# Shaping a nanobody for a Micrococcales transcriptional regulator

The target is a transcriptional regulator from Micrococcales, or possibly one domain of it.

Target sequence: MSAELDPVIHSPVRLRLLGLLTSVDSLEFGLARDELGVSDSTLSQASAALEQAGYVKPTKRRVGRSTRAWLAITDDGLLALRAYVAAIHEITGL

Starting nanobody, numbered sequentially along the chain: QVQLQESGGGLVQAGGSLRLSCAASGRLDGDYIVGWFRQAPGKEREFVAAISWGDDRTNYADSVKGRFTISRDNAKNTVYLQMNSLKPEDTAVYYCAAIELGPGPVVYIYWGQGTQVTVSS

The two are predicted to dock like this:
């Protein structure tokens, strides 16, 4: 069985989102959207797919008088991303 | 942020040769693996060859070892695939890929649009 790329991660937006989340404890949804340069709906779909796989955990936090969505990579997400990178090296042999 | 454009595909008789080019926009500074994948109709895209941009280490699929050579021209920001002793089973769309390795477990992959190689018997 050849090394295979996790299909949940193997997507331009989802891969970039996971990478972004590795550098922080959590990130507010609007900031993530702006950093990735995508629409609200695109980020919502990507985060939902990653949440369903257990790789990202959304939370709500009160900021002043409003409630805002935040995103964080989970331990499972970090392990899956590391496996994805290892699969890239195995596939290319480099 | 890397755009790739393949060229050099075409129709060739078995035993012939072709040289594919993959021109990258912008600089491939940093930690990149650049390579070629191919996809025949009804099959999955498979690895062909790759070169590590930083140290020029190369690797090849077993099916092409000894026949194909990957190389690069840093001045032209271009990767080449020299394909010799071509066989009908090499017929496929050939895709260039640039794999940007970031710090930690971060990676980005950029794909070209593909170039058709057809090897007739």
């Amino acid at each position: 069985m050849s090394a295979e790329l996790d299909p949940v991660i193997h997507s331009p937006v989802r891969l970039r989102l996971l990478g972004l989340l590795t550098s922080v404890d959590s990130l507010e949804f609007g900031l993530a959207r702006d950093e990735l340069g995508v629409s609200d709906s695109t980020l919502s779909q990507a985060s939902a797919a990653l949440e369903q796989a257990g790789y990202v955990k959304p939370t709500k936090r009160r900021v002043g008088r409003s409630t805002r969505a935040w995103l964080a990579i989970t331990d499972d997400g970090l392990l899956a991303l590391r496996a994805y990178v290892a699969a890239i090296h195995e596939i290319t042999g480099l | 942020q890397v755009q790739l454009q393949e060229s050099g595909g075409g129709l060739v008789q078995a035993g012939g040769s072709l040289r594919l080019s993959c021109a990258a926009s912008g600089r491939l500074d940093g930690d990149y693996i650049v390579g070629w994948f191919r996809q025949a109709p009804g099959k999955e895209r498979e690895f062909v060859a790759a070169i590590s941009w930083g140290d020029d280490r190369t690797n090849y699929a077993d099916s092409v070892k000894g026949r194909f050579t990957i190389s690069r021209d840093n001045a032209k920001n271009t990767v080449y695939l020299q394909m010799n002793s071509l066989k009908p089973e090499d017929t496929a769309v050939y895709y260039c890929a640039a794999i940007e390795l970031g710090p930690g477990p971060v990676v980005y992959i950029y794909w070209g649009q593909g170039t058709q190689v057809t090897v007739s018997s």

However plausible, the structures and binding effects described here are computed predictions, not measurements.

## 1. Binder position 107

Each candidate is compared with the reference, the best design so far, initially the starting nanobody. Its CDR3 residue Val107 packs against target Leu15, Tyr84 and Val85. Does valine 107 to phenylalanine improve, impair or maintain binding?

Prediction: It likely impairs binding. No reliable pose emerges, perhaps because the ring is too bulky to fit among these helical residues.

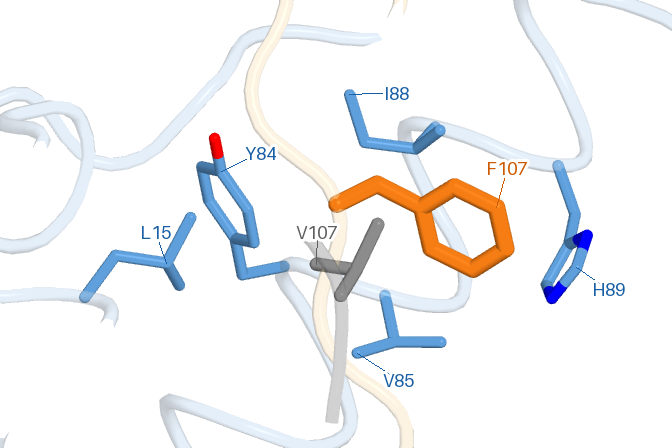
Valine 107 to phenylalanine near target Leu15, Tyr84 and Val85, with the old side chain gray, the new one orange and target residues blue. Here and below, any dashes link polar atoms that lie close in one sampled model; the description keeps to bonds found in a majority of the models.

## 2. Binder positions 33 and 106

Ile33 in CDR1 rests on target Thr92 and Leu94, and Val106 in CDR3 on target Gly19. How do isoleucine 33 to arginine and valine 106 to tyrosine together alter the interaction?

Prediction: It is diminished. The binder's placement becomes uncertain. A charge may suit the largely nonpolar patch at Leu94 poorly, but either replacement could be responsible.

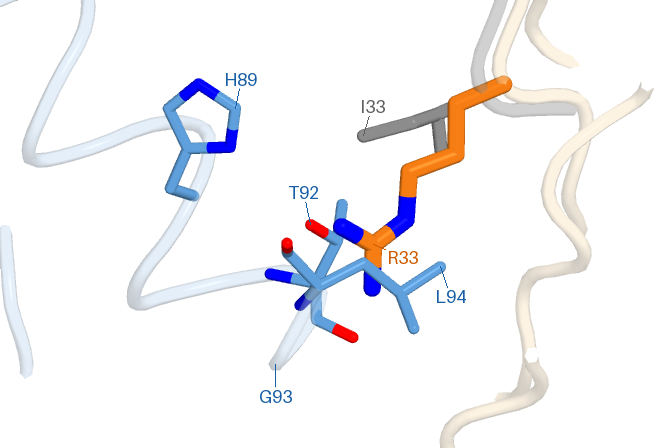
Isoleucine 33 to arginine, laid onto the reference pose near target Thr92 and Leu94.

## 3. Binder position 50

Ala50 in CDR2 sits against target Thr92. Should alanine 50 to isoleucine be avoided?

Prediction: Yes, binding is expected to drop. No convincing complex forms, suggesting too little room beside Thr92 for a larger, branched side chain.

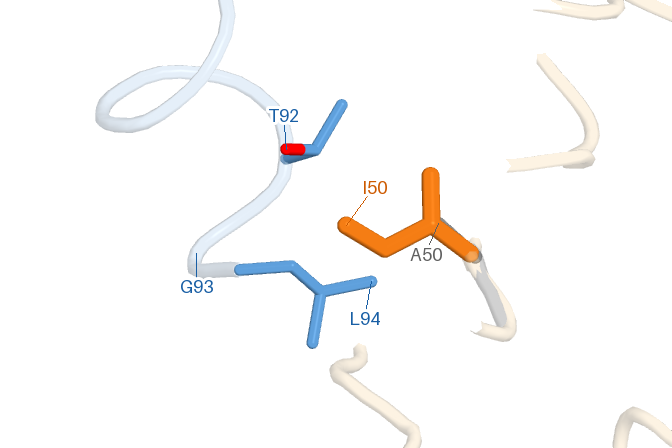
Alanine 50 to isoleucine, laid onto the reference pose near target Thr92, Gly93 and Leu94.

## 4. Binder position 101

Leu101 in CDR3 leans on target His89. Is leucine 101 to threonine any cause for worry?

Prediction: Yes, binding is predicted to worsen. The pose is unresolved. Shorter and more polar, threonine may cover the histidine ring less well.

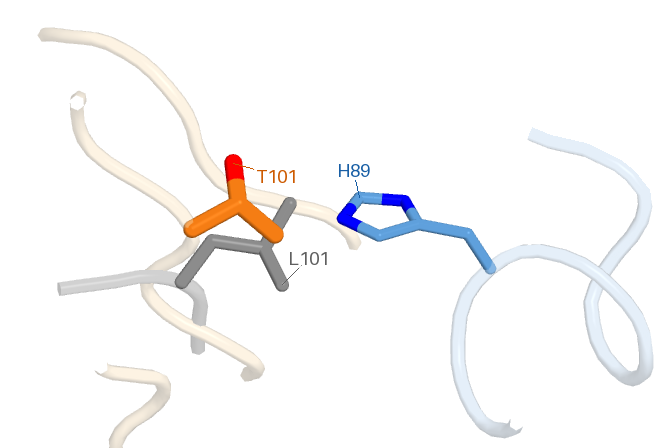
Leucine 101 to threonine beside target His89.

## 5. Binder position 105

Pro105 in CDR3 contacts target Leu81 and Arg82. Gain, loss or no change from proline 105 to leucine?

Prediction: Essentially no change. Leucine keeps both contacts and also reaches target Leu78, without evident benefit. The proline ring seems dispensable, but the reference stays as it is.

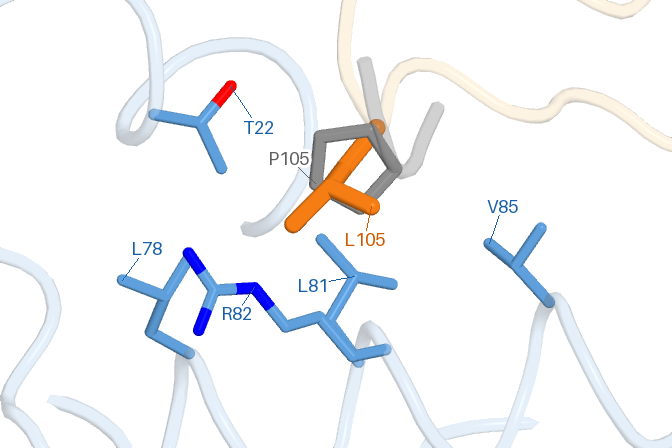
Proline 105 to leucine near target Leu78, Leu81 and Arg82.

## 6. Binder positions 104 and 109

In CDR3, Gly104 has no steady partner, while Ile109 grazes target His10, Tyr84 and Ile88. After glycine 104 to isoleucine and isoleucine 109 to valine, does the binder bind more or less avidly?

Prediction: Less avidly, it seems. No dependable pose is found. Losing glycine could strain the loop, and valine could weaken already marginal contacts; the pair cannot separate these effects.

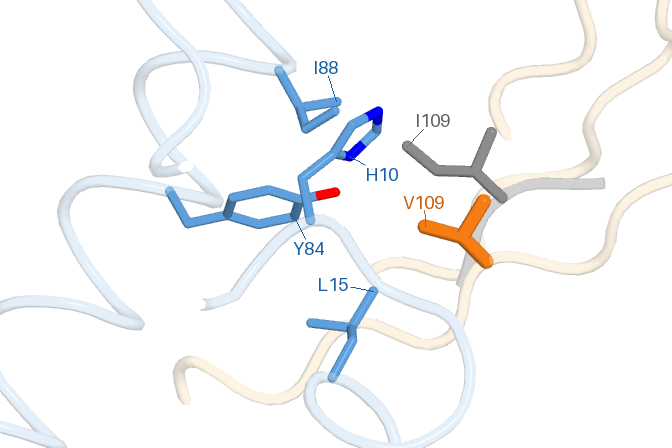
Isoleucine 109 to valine near target His10, Tyr84 and Ile88.

## 7. Binder position 109

Ile109 only brushes target His10, Tyr84 and Ile88. Does isoleucine 109 to tryptophan improve, impair or maintain binding?

Prediction: It likely improves binding greatly. Trp109 packs against His10 and Ile88 and hydrogen-bonds to Tyr84, while binder Val107 gains contact with Ile88. The broad indole probably fills space that isoleucine leaves open, and its NH offers a hydrogen-bond donor. This candidate becomes the reference.

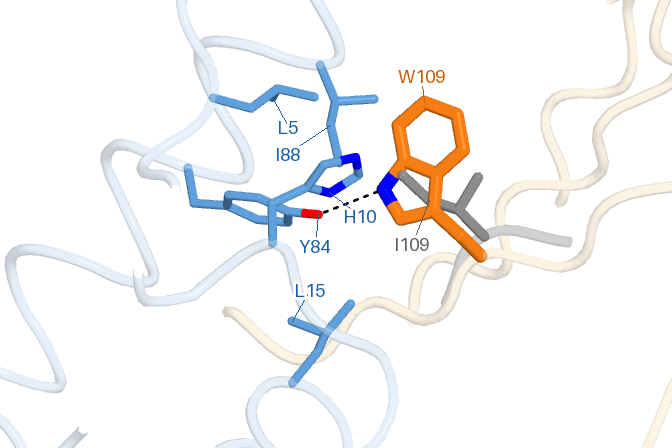
Isoleucine 109 to tryptophan among target His10, Tyr84 and Ile88.

## 8. Binder positions 106 and 107

Val106 now lightly touches target Gly19 and Thr22, and Val107 nestles among target Leu15, Tyr84, Val85 and Ile88. How do valine 106 to serine and valine 107 to tryptophan alter the interaction?

Prediction: It is sharply diminished. The complex has no trustworthy arrangement. Crowding at 107 would echo the phenylalanine result, although serine may contribute.

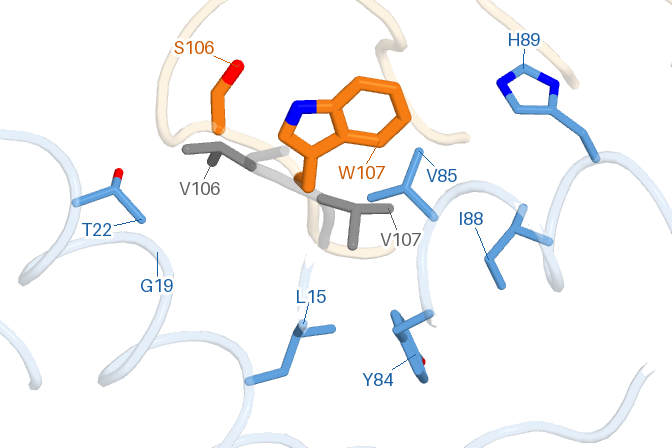
Valine 106 to serine and valine 107 to tryptophan near target Leu15, Gly19, Tyr84 and Val85.

## 9. Binder position 99

Ile99 in CDR3 presses on target Ile88. Should isoleucine 99 to methionine be avoided?

Prediction: Yes, modelled binding drops steeply. The pose becomes uncertain. Both residues are hydrophobic, so isoleucine's compact, branched shape probably matters here.

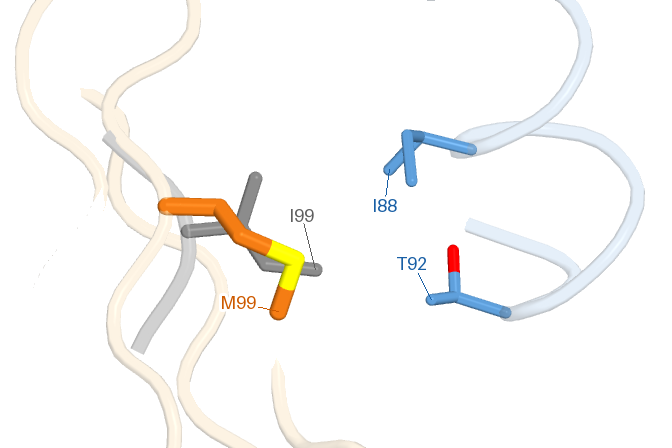
Isoleucine 99 to methionine near target Ile88 and Thr92.

## 10. Binder positions 105 and 109

Pro105 meets target Leu81 and Arg82; Trp109 packs against target His10 and Ile88 and hydrogen-bonds to Tyr84. Are proline 105 to valine and tryptophan 109 to alanine any cause for worry?

Prediction: Yes, binding is predicted to worsen greatly. No reliable pose remains. Removing the indole is the likelier cause, given its earlier benefit, though neither replacement is tested alone.

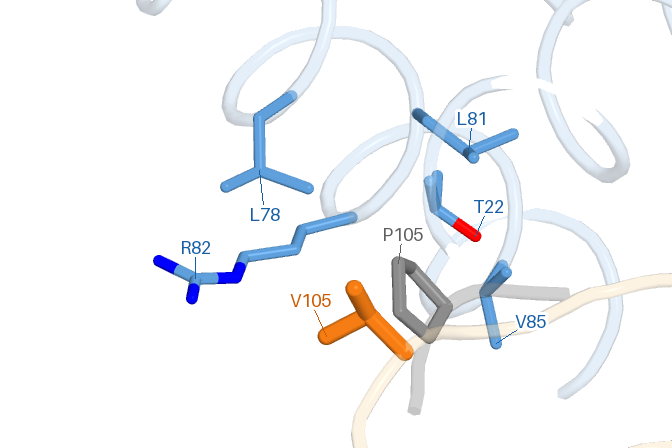
Proline 105 to valine near target Thr22, Leu81 and Arg82.

## 11. Binder position 51

Ile51 in CDR2 just reaches target Leu94. Gain, loss or no change from isoleucine 51 to leucine?

Prediction: No appreciable change. Leucine makes the same faint contact, probably too peripheral to matter. The reference keeps isoleucine.

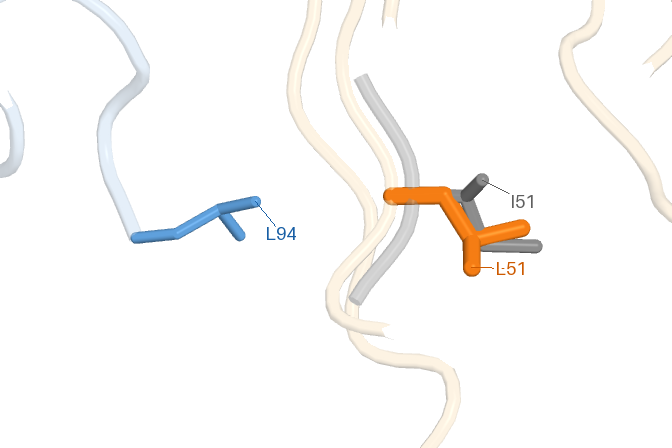
Isoleucine 51 to leucine near target Leu94.

## 12. Binder positions 101 and 105

Leu101 lies against target His89, and Pro105 against target Leu81 and Arg82. After leucine 101 to alanine and proline 105 to threonine, does the binder bind more or less avidly?

Prediction: Far less avidly, it seems. Ala101 has no steady contact, Thr105 keeps Leu81 but trades Arg82 for target Val85, and binder Val107 loses target Tyr84. Shortening residue 101 again looks costly, but threonine may share the blame.

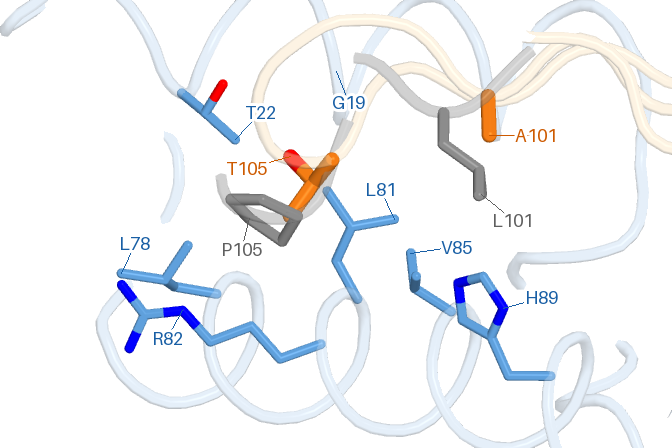
Leucine 101 to alanine and proline 105 to threonine near target Leu81, Val85 and His89.

## 13. Binder positions 99 and 108

Ile99 contacts target Ile88, and Tyr108 in CDR3 rests against target Arg16. Do isoleucine 99 to methionine and tyrosine 108 to aspartate improve, impair or maintain binding?

Prediction: They likely impair it severely. No convincing complex appears. Aspartate could in principle pair with arginine, but methionine alone already gives a large predicted loss, so aspartate's own effect is unknown.

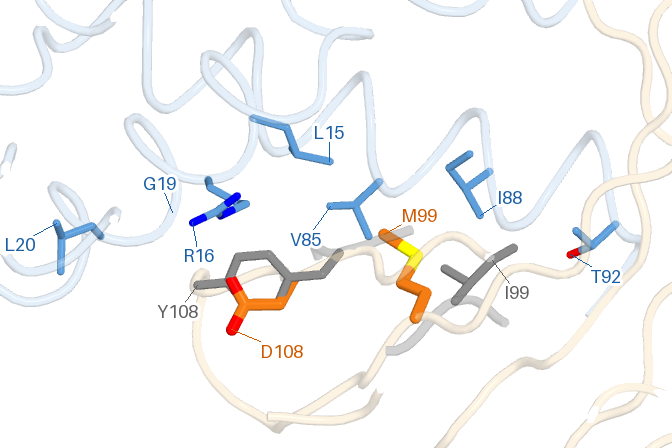
Isoleucine 99 to methionine and tyrosine 108 to aspartate near target Arg16 and Ile88.

## 14. Binder position 33

Ile33 packs against target Thr92 and Leu94. How does isoleucine 33 to tyrosine alter the interaction?

Prediction: It is greatly diminished. The binder finds no settled placement. Like the arginine tried earlier, tyrosine is longer and polar at its tip, suggesting that this spot prefers a compact hydrophobic residue.

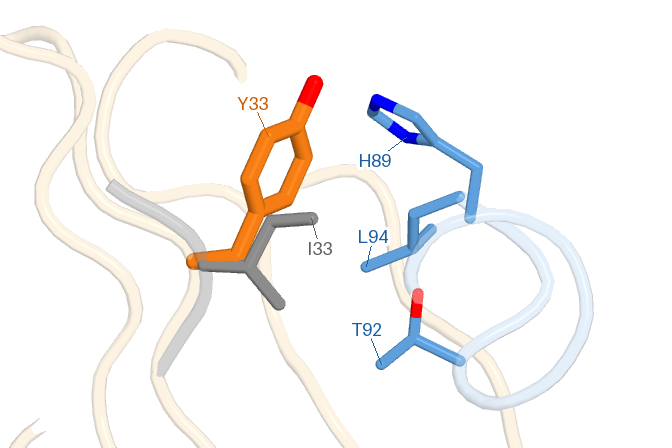
Isoleucine 33 to tyrosine, laid onto the reference pose near target His89, Thr92 and Leu94.

## 15. Binder position 109

Trp109 contacts target His10 and Ile88 and hydrogen-bonds to target Tyr84. Should tryptophan 109 to leucine be avoided?

Prediction: Yes, binding is expected to fall sharply. The pose is unreliable. Leucine supplies neither a broad ring nor a side-chain hydrogen bond, so hydrophobicity alone appears insufficient.

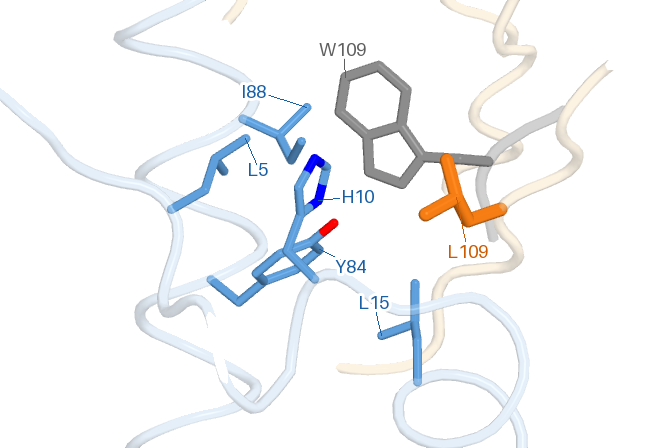
Tryptophan 109 to leucine among target His10, Tyr84 and Ile88.

## 16. Binder position 107

Val107 sits among target Leu15, Tyr84, Val85 and Ile88. Is valine 107 to leucine any cause for worry?

Prediction: Yes, modelled binding is much worse. Leucine retains the other partners but loses Tyr84. Every larger residue tried here accompanies a predicted loss, suggesting a pocket closely matched to valine.

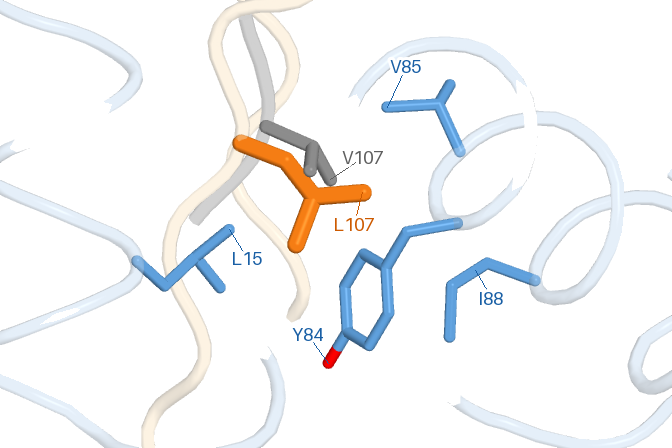
Valine 107 to leucine among target Leu15, Tyr84, Val85 and Ile88.

## 17. Binder positions 105 and 108

Pro105 touches target Leu81 and Arg82, and Tyr108 touches target Arg16. Gain, loss or no change from proline 105 to valine with tyrosine 108 to glutamine?

Prediction: Gain. Val105 packs against target Thr22 and Leu81, and Gln108 keeps the Arg16 contact. Target Ile88 gains contact with binder Leu101 and loses it with Val107. The loop may settle more comfortably, but neither replacement can be credited alone. Both enter the reference.

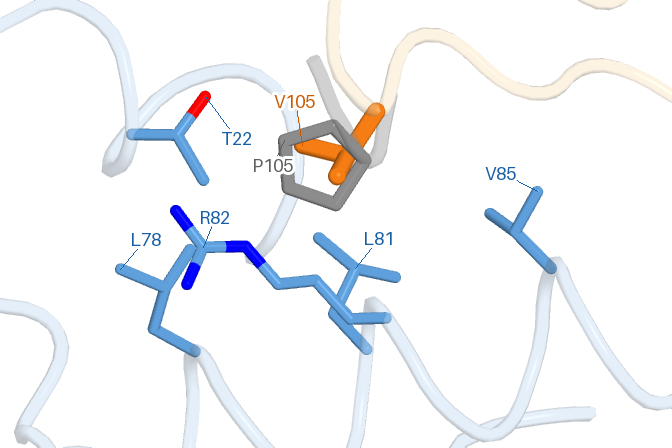
Proline 105 to valine near target Thr22, Leu81 and Arg82.

## 18. Binder positions 58 and 106

Thr58 in CDR2 grazes target Leu94, and Val106 now lacks a steady partner. After threonine 58 to tyrosine and valine 106 to leucine, does the binder bind more or less avidly?

Prediction: More avidly, it seems. Tyr58 still only grazes Leu94, while Leu106 packs against target Gly19. Binder Val107 regains target Ile88, though Leu101 loses it and binder Asn59 loses target Gly93. Leucine's longer reach may suit the helix surface exposed by glycine, but its effect is not isolated. Both replacements are kept.

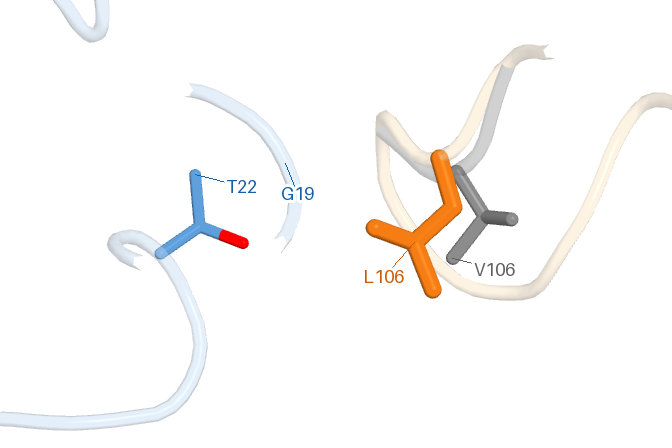
Valine 106 to leucine near target Gly19 and Thr22.

## What this target wants from a binder

The best design is candidate 18, which carries Tyr58, Val105, Leu106, Gln108 and Trp109. It has a confidently modelled interface and is predicted to bind far better than the starting nanobody.

Final sequence: QVQLQESGGGLVQAGGSLRLSCAASGRLDGDYIVGWFRQAPGKEREFVAAISWGDDRYNYADSVKGRFTISRDNAKNTVYLQMNSLKPEDTAVYYCAAIELGPGVLVQWYWGQGTQVTVSS

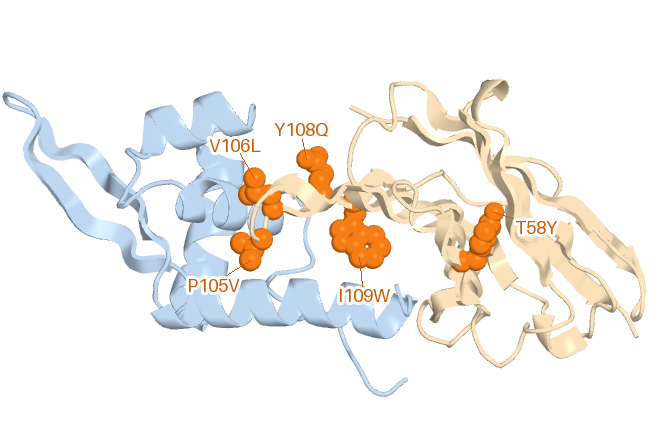
The final complex, with the target pale blue, the binder pale orange and side chains that differ from the start as orange spheres.

The predictions favor closely fitted hydrophobic contacts from CDR3. The clearest preference is tryptophan at binder position 109, which finally packs against target Leu5, His10 and Ile88 and hydrogen-bonds to Tyr84. Beside it, they favor valine at 107, against target Leu15, Val85 and Ile88, and isoleucine at 99, also against Ile88.

At the end of the target sequence, binder Ile33 covers Thr92 and Leu94, and framework Phe47 covers Ile91 and Thr92. Binder Arg57 and Asn59 hydrogen-bond to the backbone of target Leu94 and Thr92, respectively. Positions 47, 57 and 59 are never varied, so their importance is inferred from contacts alone.

Binder position 105 accepts nonpolar alternatives to proline, with valine ending up against target Leu81 and Arg82, and leucine at 106 covers target Gly19. These two, like Tyr58 and Gln108, are supported only as members of pairs.

The predictions argue against enlarging binder residues 33, 50 or 107, putting methionine at 99, or shrinking 109. They also disfavor shortening Leu101, although it is not among the final steady contacts. Extra bulk appears to pay where a side chain falls short of the target, and to cost where the fit is already close.